The target is a response regulator receiver protein from Oleidesulfovibrio: MATILIADDDPVTRTTLSIMLEDEDHEVYEAADSAETLDLLETTEPHVVFMDMVLPDCEAGEGITRVRRAAPAVTIIAMTGQPDTARFSAMARDAGCKECLIKPFEKNRVLALTRKVLAARGHKV

The starting binder is a nanobody of 121 residues: QVQLQESGGGLEQPGGSLRLSCATSGVTLRFALSGWYRQAPGKQRELVATFFHNGRTDYADFVEGRFTISRDNAKNTVYLQMNGLRPEDTAVYYCHAVYVDSETFIPSHYWGQGTQVTVSS

A model of the two together, with the target as the first chain:
């Protein structure tokens, strides 16, 4: 249905999201840091990127900025965890990301948000 | 109840090989990931290798191509083939698996009791 890229250094988080999205017939790619994310942007041309606010190879929020510069048409869903949810959500918005997913994830929330962003891109959901 | 049981540890010479097995007993679960950690005396437990639900594998840098993780889904068993063993590989090796509930997506972590690997100097 759509091509989705997940950028998170936590393998449990990445795998959990991959399973949720693959069950909805999405093609899913995974990256553990911002450098891998940028490489995959070129080769997979994703419609949506789930992007953790904290990645090991850059400052918080910088991963979003790098993706927006490299692929301006991609929709980014920021991911943030406790305890700094409000701060990281504001940082994501300042970086130009309108959507935020708060850890721990719930399946219904993940799928609803994915459908919302794909519908806004003109995908049939 | 799900339990993980390691086997295959032991004493080996430098350059030798061992194969570790991690059998799962109880309810058959499809794990989101399975893997191996190790802990040497006085050191923190460290990740060695991971096997993901989609068949992708990942290894710590110190593995340097010497170990291979694999999974036999029919036997619900994860293996670590260890070649080119070195004295610094001496540690207790722990099996780890994560199951993600399909409805709640809450992860459950499972650990084995560990198996000793000793590589003589």
């Amino acid at each position: 249905m759509a091509t989705i890229l997940i950028a998170d250094d936590d393998p449990v988080t990445r795998t959990t999201l991959s399973i949720m999205l693959e069950d909805e017939d999405h093609e899913v790619y995974e990256a553990a840091d911002s450098a891998e994310t940028l490489d995959l942007l070129e080769t997979t041309e994703p419609h949506v990127v789930f992007m953790d606010m904290v990645l090991p190879d850059c400052e918080a929020g910088e991963g979003i900025t790098r993706v927006r510069r490299a692929a301006p048409a991609v929709t980014i869903i920021a991911m943030t965890g406790q305890p700094d949810t409000a701060r990281f959500s504001a940082m994501a918005r300042d970086a130009g990301c309108k959507e935020c997913l708060i850890k721990p994830f719930e399946k219904n929330r993940v799928l609803a948000l994915t459908r919302k962003v794909l519908a806004a891109r003109g995908h049939k959901v | 109840q799900v339990q993980l049981q390691e086997s295959g540890g032991g004493l080996e010479q430098p350059g030798g090989s061992l194969r570790l097995s991690c059998a799962t007993s109880g309810v058959t679960l499809r794990f989101a990931l399975s893997g191996w950690y190790r802990q040497a005396p006085g050191k923190q437990r460290e990740l060695v290798a991971t096997f993901f639900h989609n068949g992708r594998t990942d290894y710590a840098d110190f593995v340097e191509g010497r170990f291979t993780i694999s999974r036999d889904n029919a036997k619900n068993t994860v293996y670590l083939q260890m070649n080119g063993l070195r004295p610094e590989d001496t540690a207790v090796y722990y099996c780890h698996a994560v199951y993600v509930d399909s409805e709640t997506f809450i992860p459950s972590h499972y650990w084995g009791q560990g198996t000793q690997v000793t590589v003589s100097s």

The site is mostly helical. Target P11, V12, I19 and M20 offer nonpolar surface around T15 and T16, bordered by charged residues including R14, E22, E30, E106 and K107. The nanobody meets this surface with all three CDRs, its variable loops. Numbering is sequential along each chain and follows no antibody scheme. All structures and outcomes here are computed from models of the interface, not measured.

The first variant, H to S at position 53, is predicted to bind more loosely than the starting design. In CDR2, H53 rests against target T15 and I19 and hydrogen-bonds to E22. Serine may be too short to fill that space, although the variant yields no reliable model to confirm this.

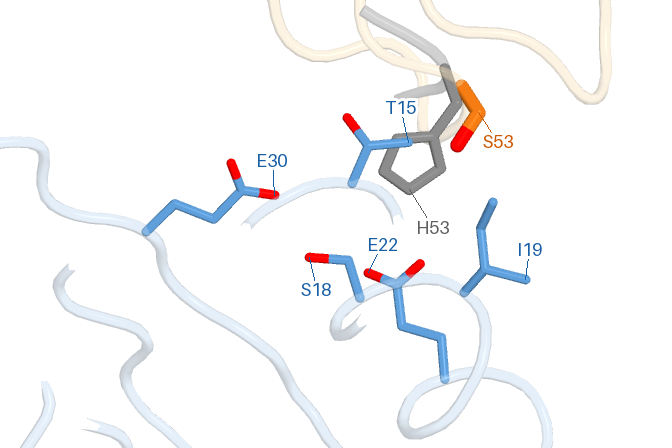
H to S at position 53, with the old side chain gray, the new one orange, and target T15, S18, I19, E22 and E30 blue. Only one of the repeated predictions is pictured each time, with dashes for its possible hydrogen bonds; the text follows the consensus of the predictions, so the two can differ.

The variant with T to V at position 104 seems, in the models, to bind less strongly than the start. T104 in CDR3 only grazes the target's F105, so its contacts do not explain why exchanging a hydroxyl for a methyl leaves the binder's placement uncertain.

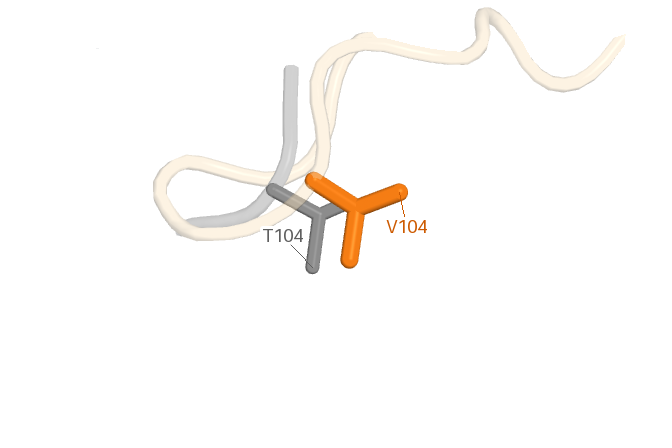
T to V at position 104, with no target residue near enough to draw.

For E to L at position 103, no effect on affinity is expected. Binder E103 just brushes target K107, and leucine makes no lasting contact, so little appears to be at stake. The starting design is kept.

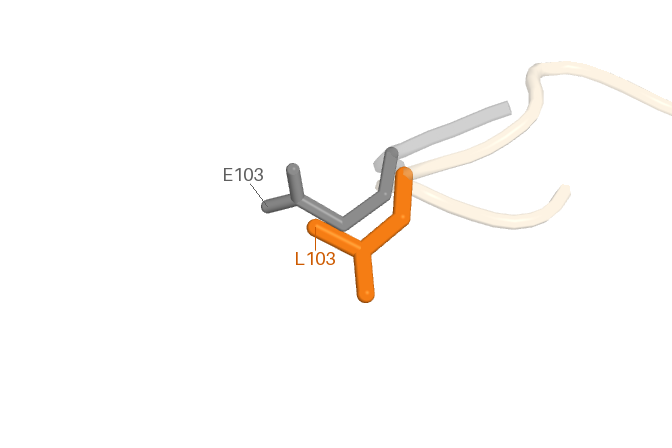
E to L at position 103, with no target residue near enough to draw.

Computationally, a binder carrying V to I at position 98, S to G at 102 and P to A at 107 compares unfavorably with the start. Binder V98 and P107 lie against target V12, while binder S102 skims target K107. Adding glycine and removing proline could loosen CDR3, but the variant cannot be placed reliably, and no single substitution can be blamed.

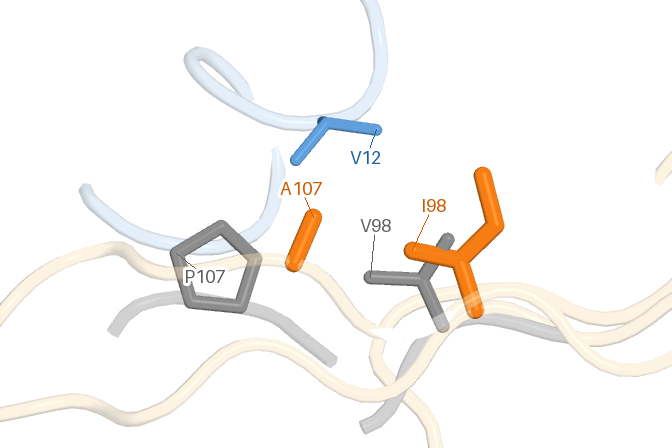
V to I at position 98 and P to A at 107, beside target V12.

After H to K at position 53, E to D at 103 and P to D at 107, the binder is predicted to hold more loosely than the start. No dependable complex emerges. One possible cost is the charge introduced where binder H53 met target I19 and binder P107 met target V12, both nonpolar partners.

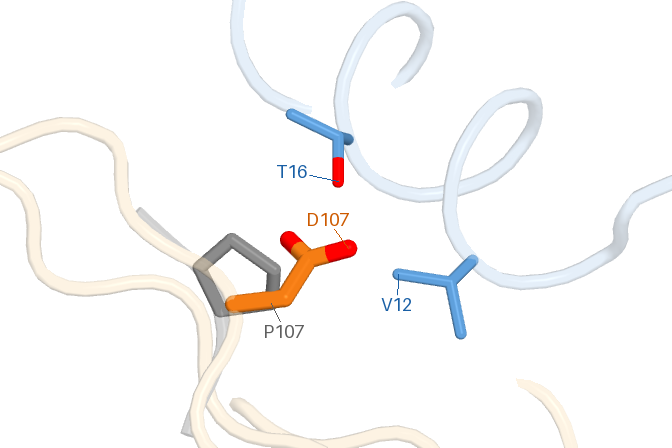
P to D at position 107, laid onto the earlier design's pose, with target V12 and T16.

With F to E at position 105, predicted affinity falls below that of the start. The binder's F105 sets its ring against target T16, M20 and K107. Glutamate might seem a partner for that lysine, but the variant finds no convincing fit, which suggests that nonpolar packing matters more here.

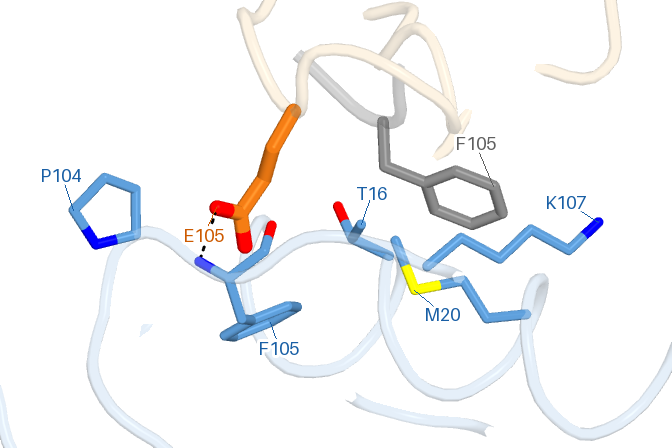
F to E at binder position 105, with target T16, M20, P104, F105 and K107.

V to S at position 98 is predicted to make binding far tighter than at the start. Valine presses on target V12, whereas the smaller serine hardly reaches it, and binder H109 now settles against V12. Removing bulk may let CDR3 seat better around this residue. The variant becomes the best design so far.

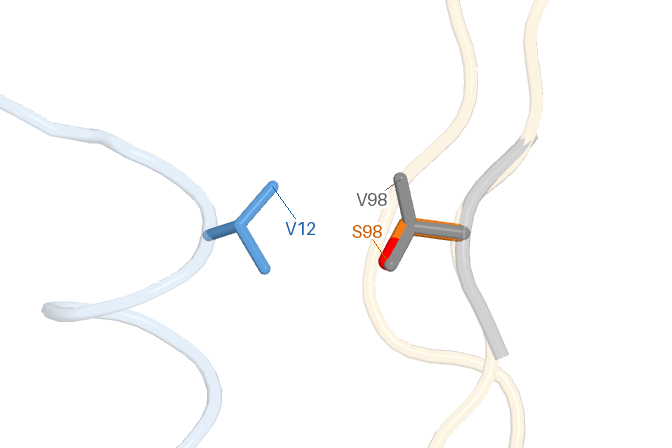
V to S at position 98, beside target V12.

The variant with L to S at position 29, D to E at 58 and V to L at 100 seems, as modelled, to bind more strongly than the best design so far. Binder position 29 has no lasting contact before or after. The longer E58 of CDR2 forms a salt bridge to target R14 that aspartate did not, and binder L100 keeps valine's contact with target T16 while also reaching I19.

Further along CDR3, T104 and I106 now lean on target E106, and the T104 backbone hydrogen-bonds to that of target K107, while binder F105 leaves target T16. Added reach is a plausible benefit, but the credit cannot be divided. All three substitutions are carried forward.

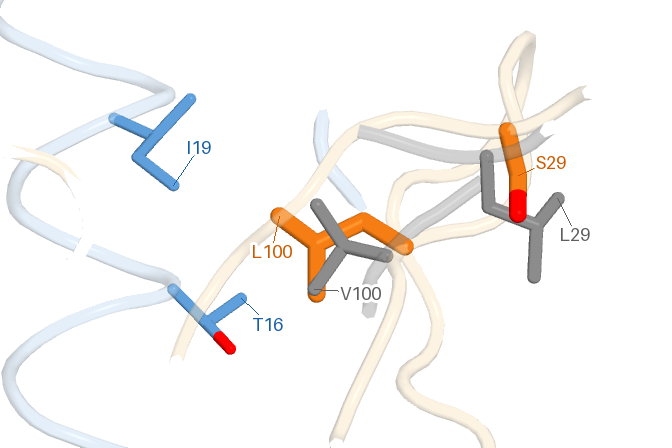
V to L at position 100 and L to S at 29, with target T16 and I19.

For F to W at position 31, T to R at 104 and H to W at 109, the expected effect on affinity is detrimental. Binder position 31 still grazes target I19, and 109 still covers target V12. Binder R104 keeps threonine's contacts and even adds a salt bridge to target E106, so the contacts do not account for the loss. The best design so far stands.

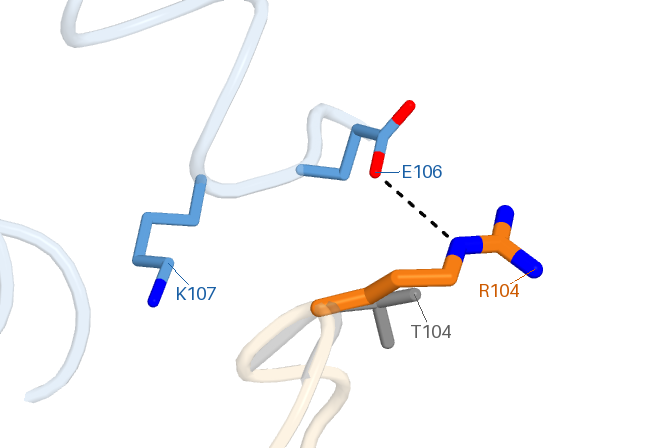
T to R at position 104, with target E106 and K107.

Computationally, a binder carrying H to Y at position 53, L to V at 100 and T to Y at 104 compares very unfavorably with the best design so far. Binder Y53 keeps histidine's contacts and adds target S18. However, V100 falls short of target I19, Y104 loses the backbone bond to target K107, and both Y104 and I106 come away from target E106. The weakened CDR3 contact is a likely cause, though the substitutions are not tested separately.

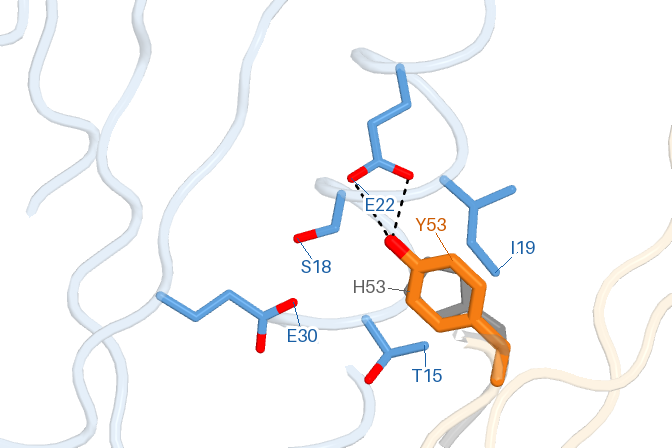
H to Y at position 53, with target T15, S18, I19, E22 and E30.

After L to R at position 33, the binder is predicted to hold far more loosely than the best design so far. L33 in CDR1 nestles against target P11 and V12, a nonpolar patch poorly suited to charge, and arginine only skims these and T15. The disturbance appears to spread to CDR3, where T104 and I106 lose their hold on target E106 and K107, although binder F105 regains target T16.

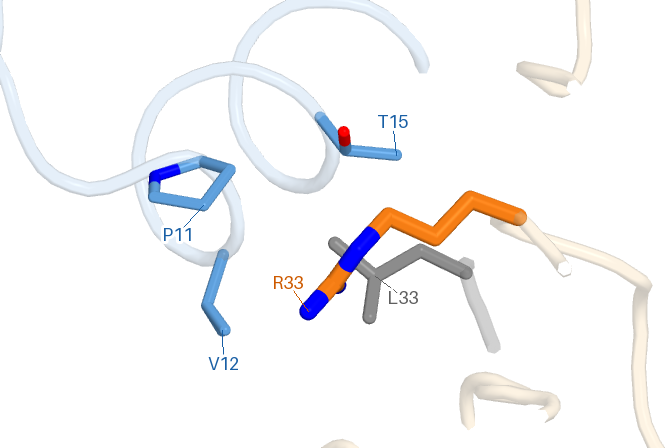
L to R at position 33, with target P11, V12 and T15.

The variant with H to N at position 53 seems, in the models, to bind about as strongly as the best design so far. Asparagine retains contact with target I19 but gives up T15 and the hydrogen bond to E22. That bond thus looks dispensable in this design, and reaching I19 may matter more. Histidine stays.

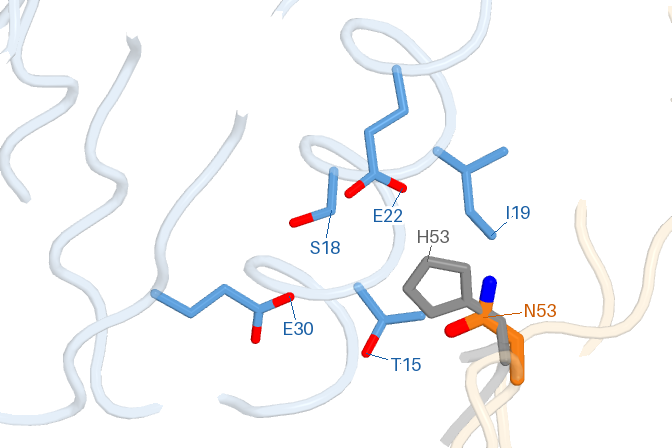
H to N at position 53, with target T15, S18, I19, E22 and E30.

With E to P at position 58, T to V at 104 and H to G at 109, predicted affinity drops far below that of the best design so far. The replaced residues supplied, respectively, the salt bridge to target R14, the contacts with target E106 and K107, and packing on target V12. The variant has no trustworthy placement. Valine at 104 was unfavorable alone in the starting design, but any of the three may contribute.

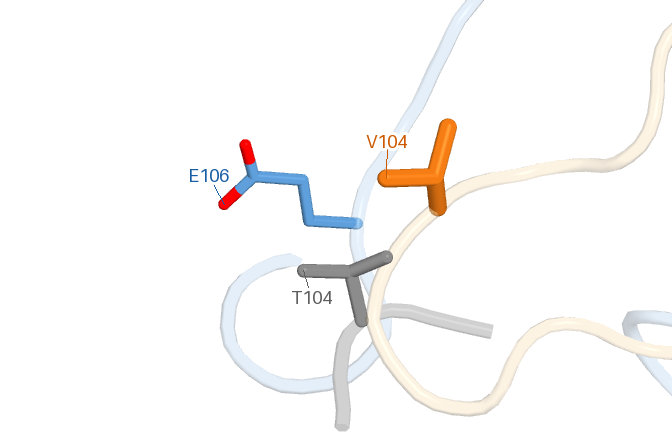
T to V at position 104, beside target E106.

Together, L to V at position 33, F to I at 52 and L to Q at 100 are predicted to bind far more loosely than the best design so far. The original side chains cover target P11, V12, T16 and I19. Smaller or more polar replacements probably cover that surface less well, but the modelled complex is too uncertain to tell.

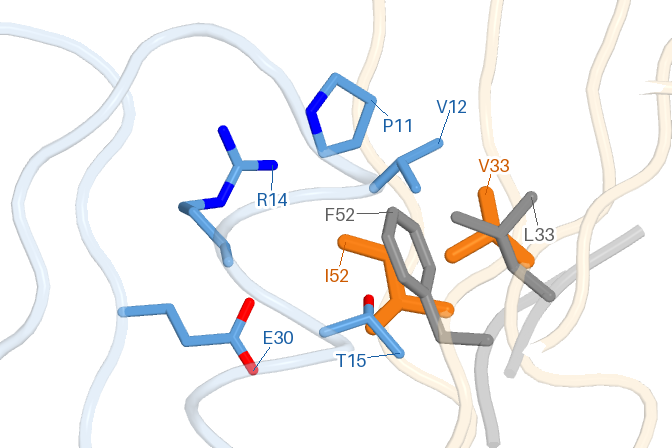
L to V at position 33 and F to I at 52, with target P11, V12, R14, T15 and E30.

For H to E at position 109, no change in affinity is expected. Glutamate lies against target V12 as histidine does, perhaps through its methylene groups. The best design so far keeps H109.

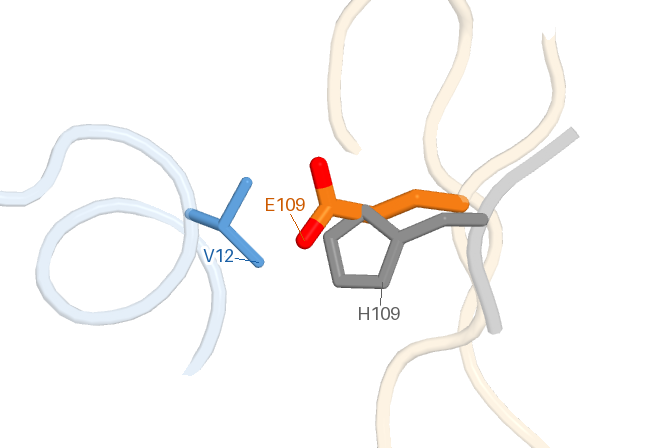
H to E at position 109, beside target V12.

Computationally, a binder carrying F to K at position 52 compares favorably with the best design so far. In CDR2, phenylalanine rests on target P11, whereas lysine runs along target T15, hydrogen-bonds to it and forms a salt bridge with E30. Binder L33 also gains contact with T15. Binder R56 gives up both its own bridge to target E30 and its closeness to the like-charged target R14.

The new pairings appear to outweigh having binder K52 near target R14 and binder E58 near target E30, both like-charge pairs. The substitution is carried forward.

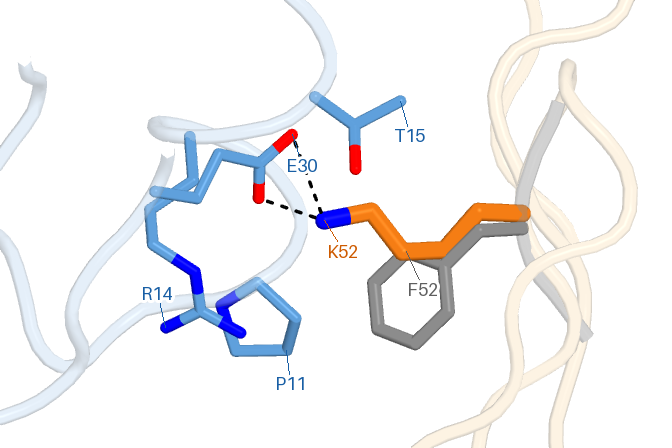
F to K at position 52, with target P11, R14, T15 and E30.

After F to Q at position 105, the binder is predicted to hold more loosely than the best design so far. The ring by now contacts target I19, M20 and K107. Glutamine keeps M20 and K107 but loses I19, and binder K52 loses its hydrogen bond to target T15. As with glutamate, a polar side chain seems a poor substitute here.

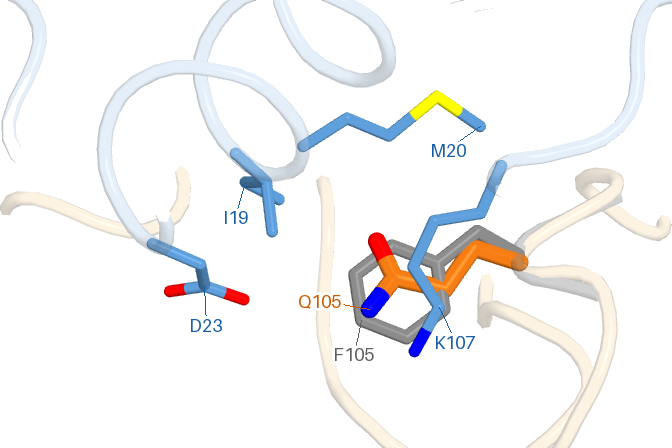
F to Q at binder position 105, with target I19, M20, D23 and K107.

With L to W at position 33, T to H at 104 and H to F at 109, predicted affinity falls steeply from that of the best design so far. Binder L33 fits against target P11, V12 and T15, T104 holds target E106 and K107, and H109 meets target V12. Tryptophan may be too large for the leucine's place, but without a reliable model or separate variants the cause remains open.

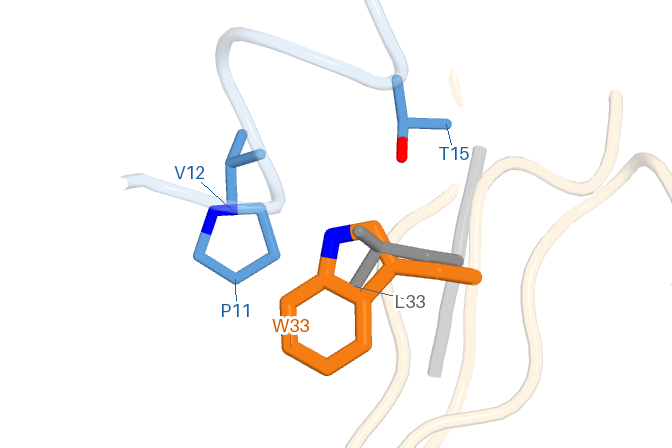
L to W at position 33, with target P11, V12 and T15.

The best design overall, predicted to bind far better than the start and with a confidently modelled interface, is: QVQLQESGGGLEQPGGSLRLSCATSGVTSRFALSGWYRQAPGKQRELVATFKHNGRTEYADFVEGRFTISRDNAKNTVYLQMNGLRPEDTAVYYCHASYLDSETFIPSHYWGQGTQVTVSS

It carries L to S at position 29, F to K at 52, D to E at 58, V to S at 98 and V to L at 100.

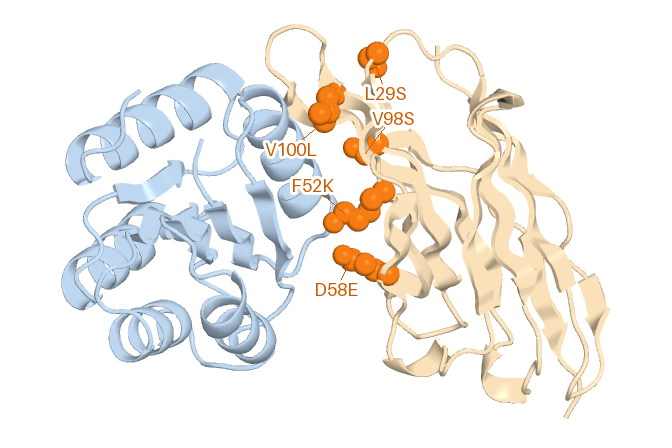
The final complex, with the target pale blue, the binder pale orange, and side chains that differ from the start as orange spheres.

Against this target, the predictions favor nonpolar cover for the helical surface: binder L33 on target P11 and V12, L100 on target T16 and I19, and F105 on target I19 and M20. Around target V12 they prefer a small serine at binder position 98, with P107 and either histidine or glutamate at 109 providing the packing. At the edges they favor lysine at binder position 52 for target T15 and E30, histidine or asparagine at 53 for target I19, and threonine at 104, its backbone paired with target K107. Glutamate at 58 complements target R14, although its benefit, like that of L100, is seen only in combination.

The predictions argue against arginine at 33, serine at 53, valine at 104, and glutamate or glutamine at 105. Combinations that put a large residue at 104 also fare poorly, even when they add a salt bridge.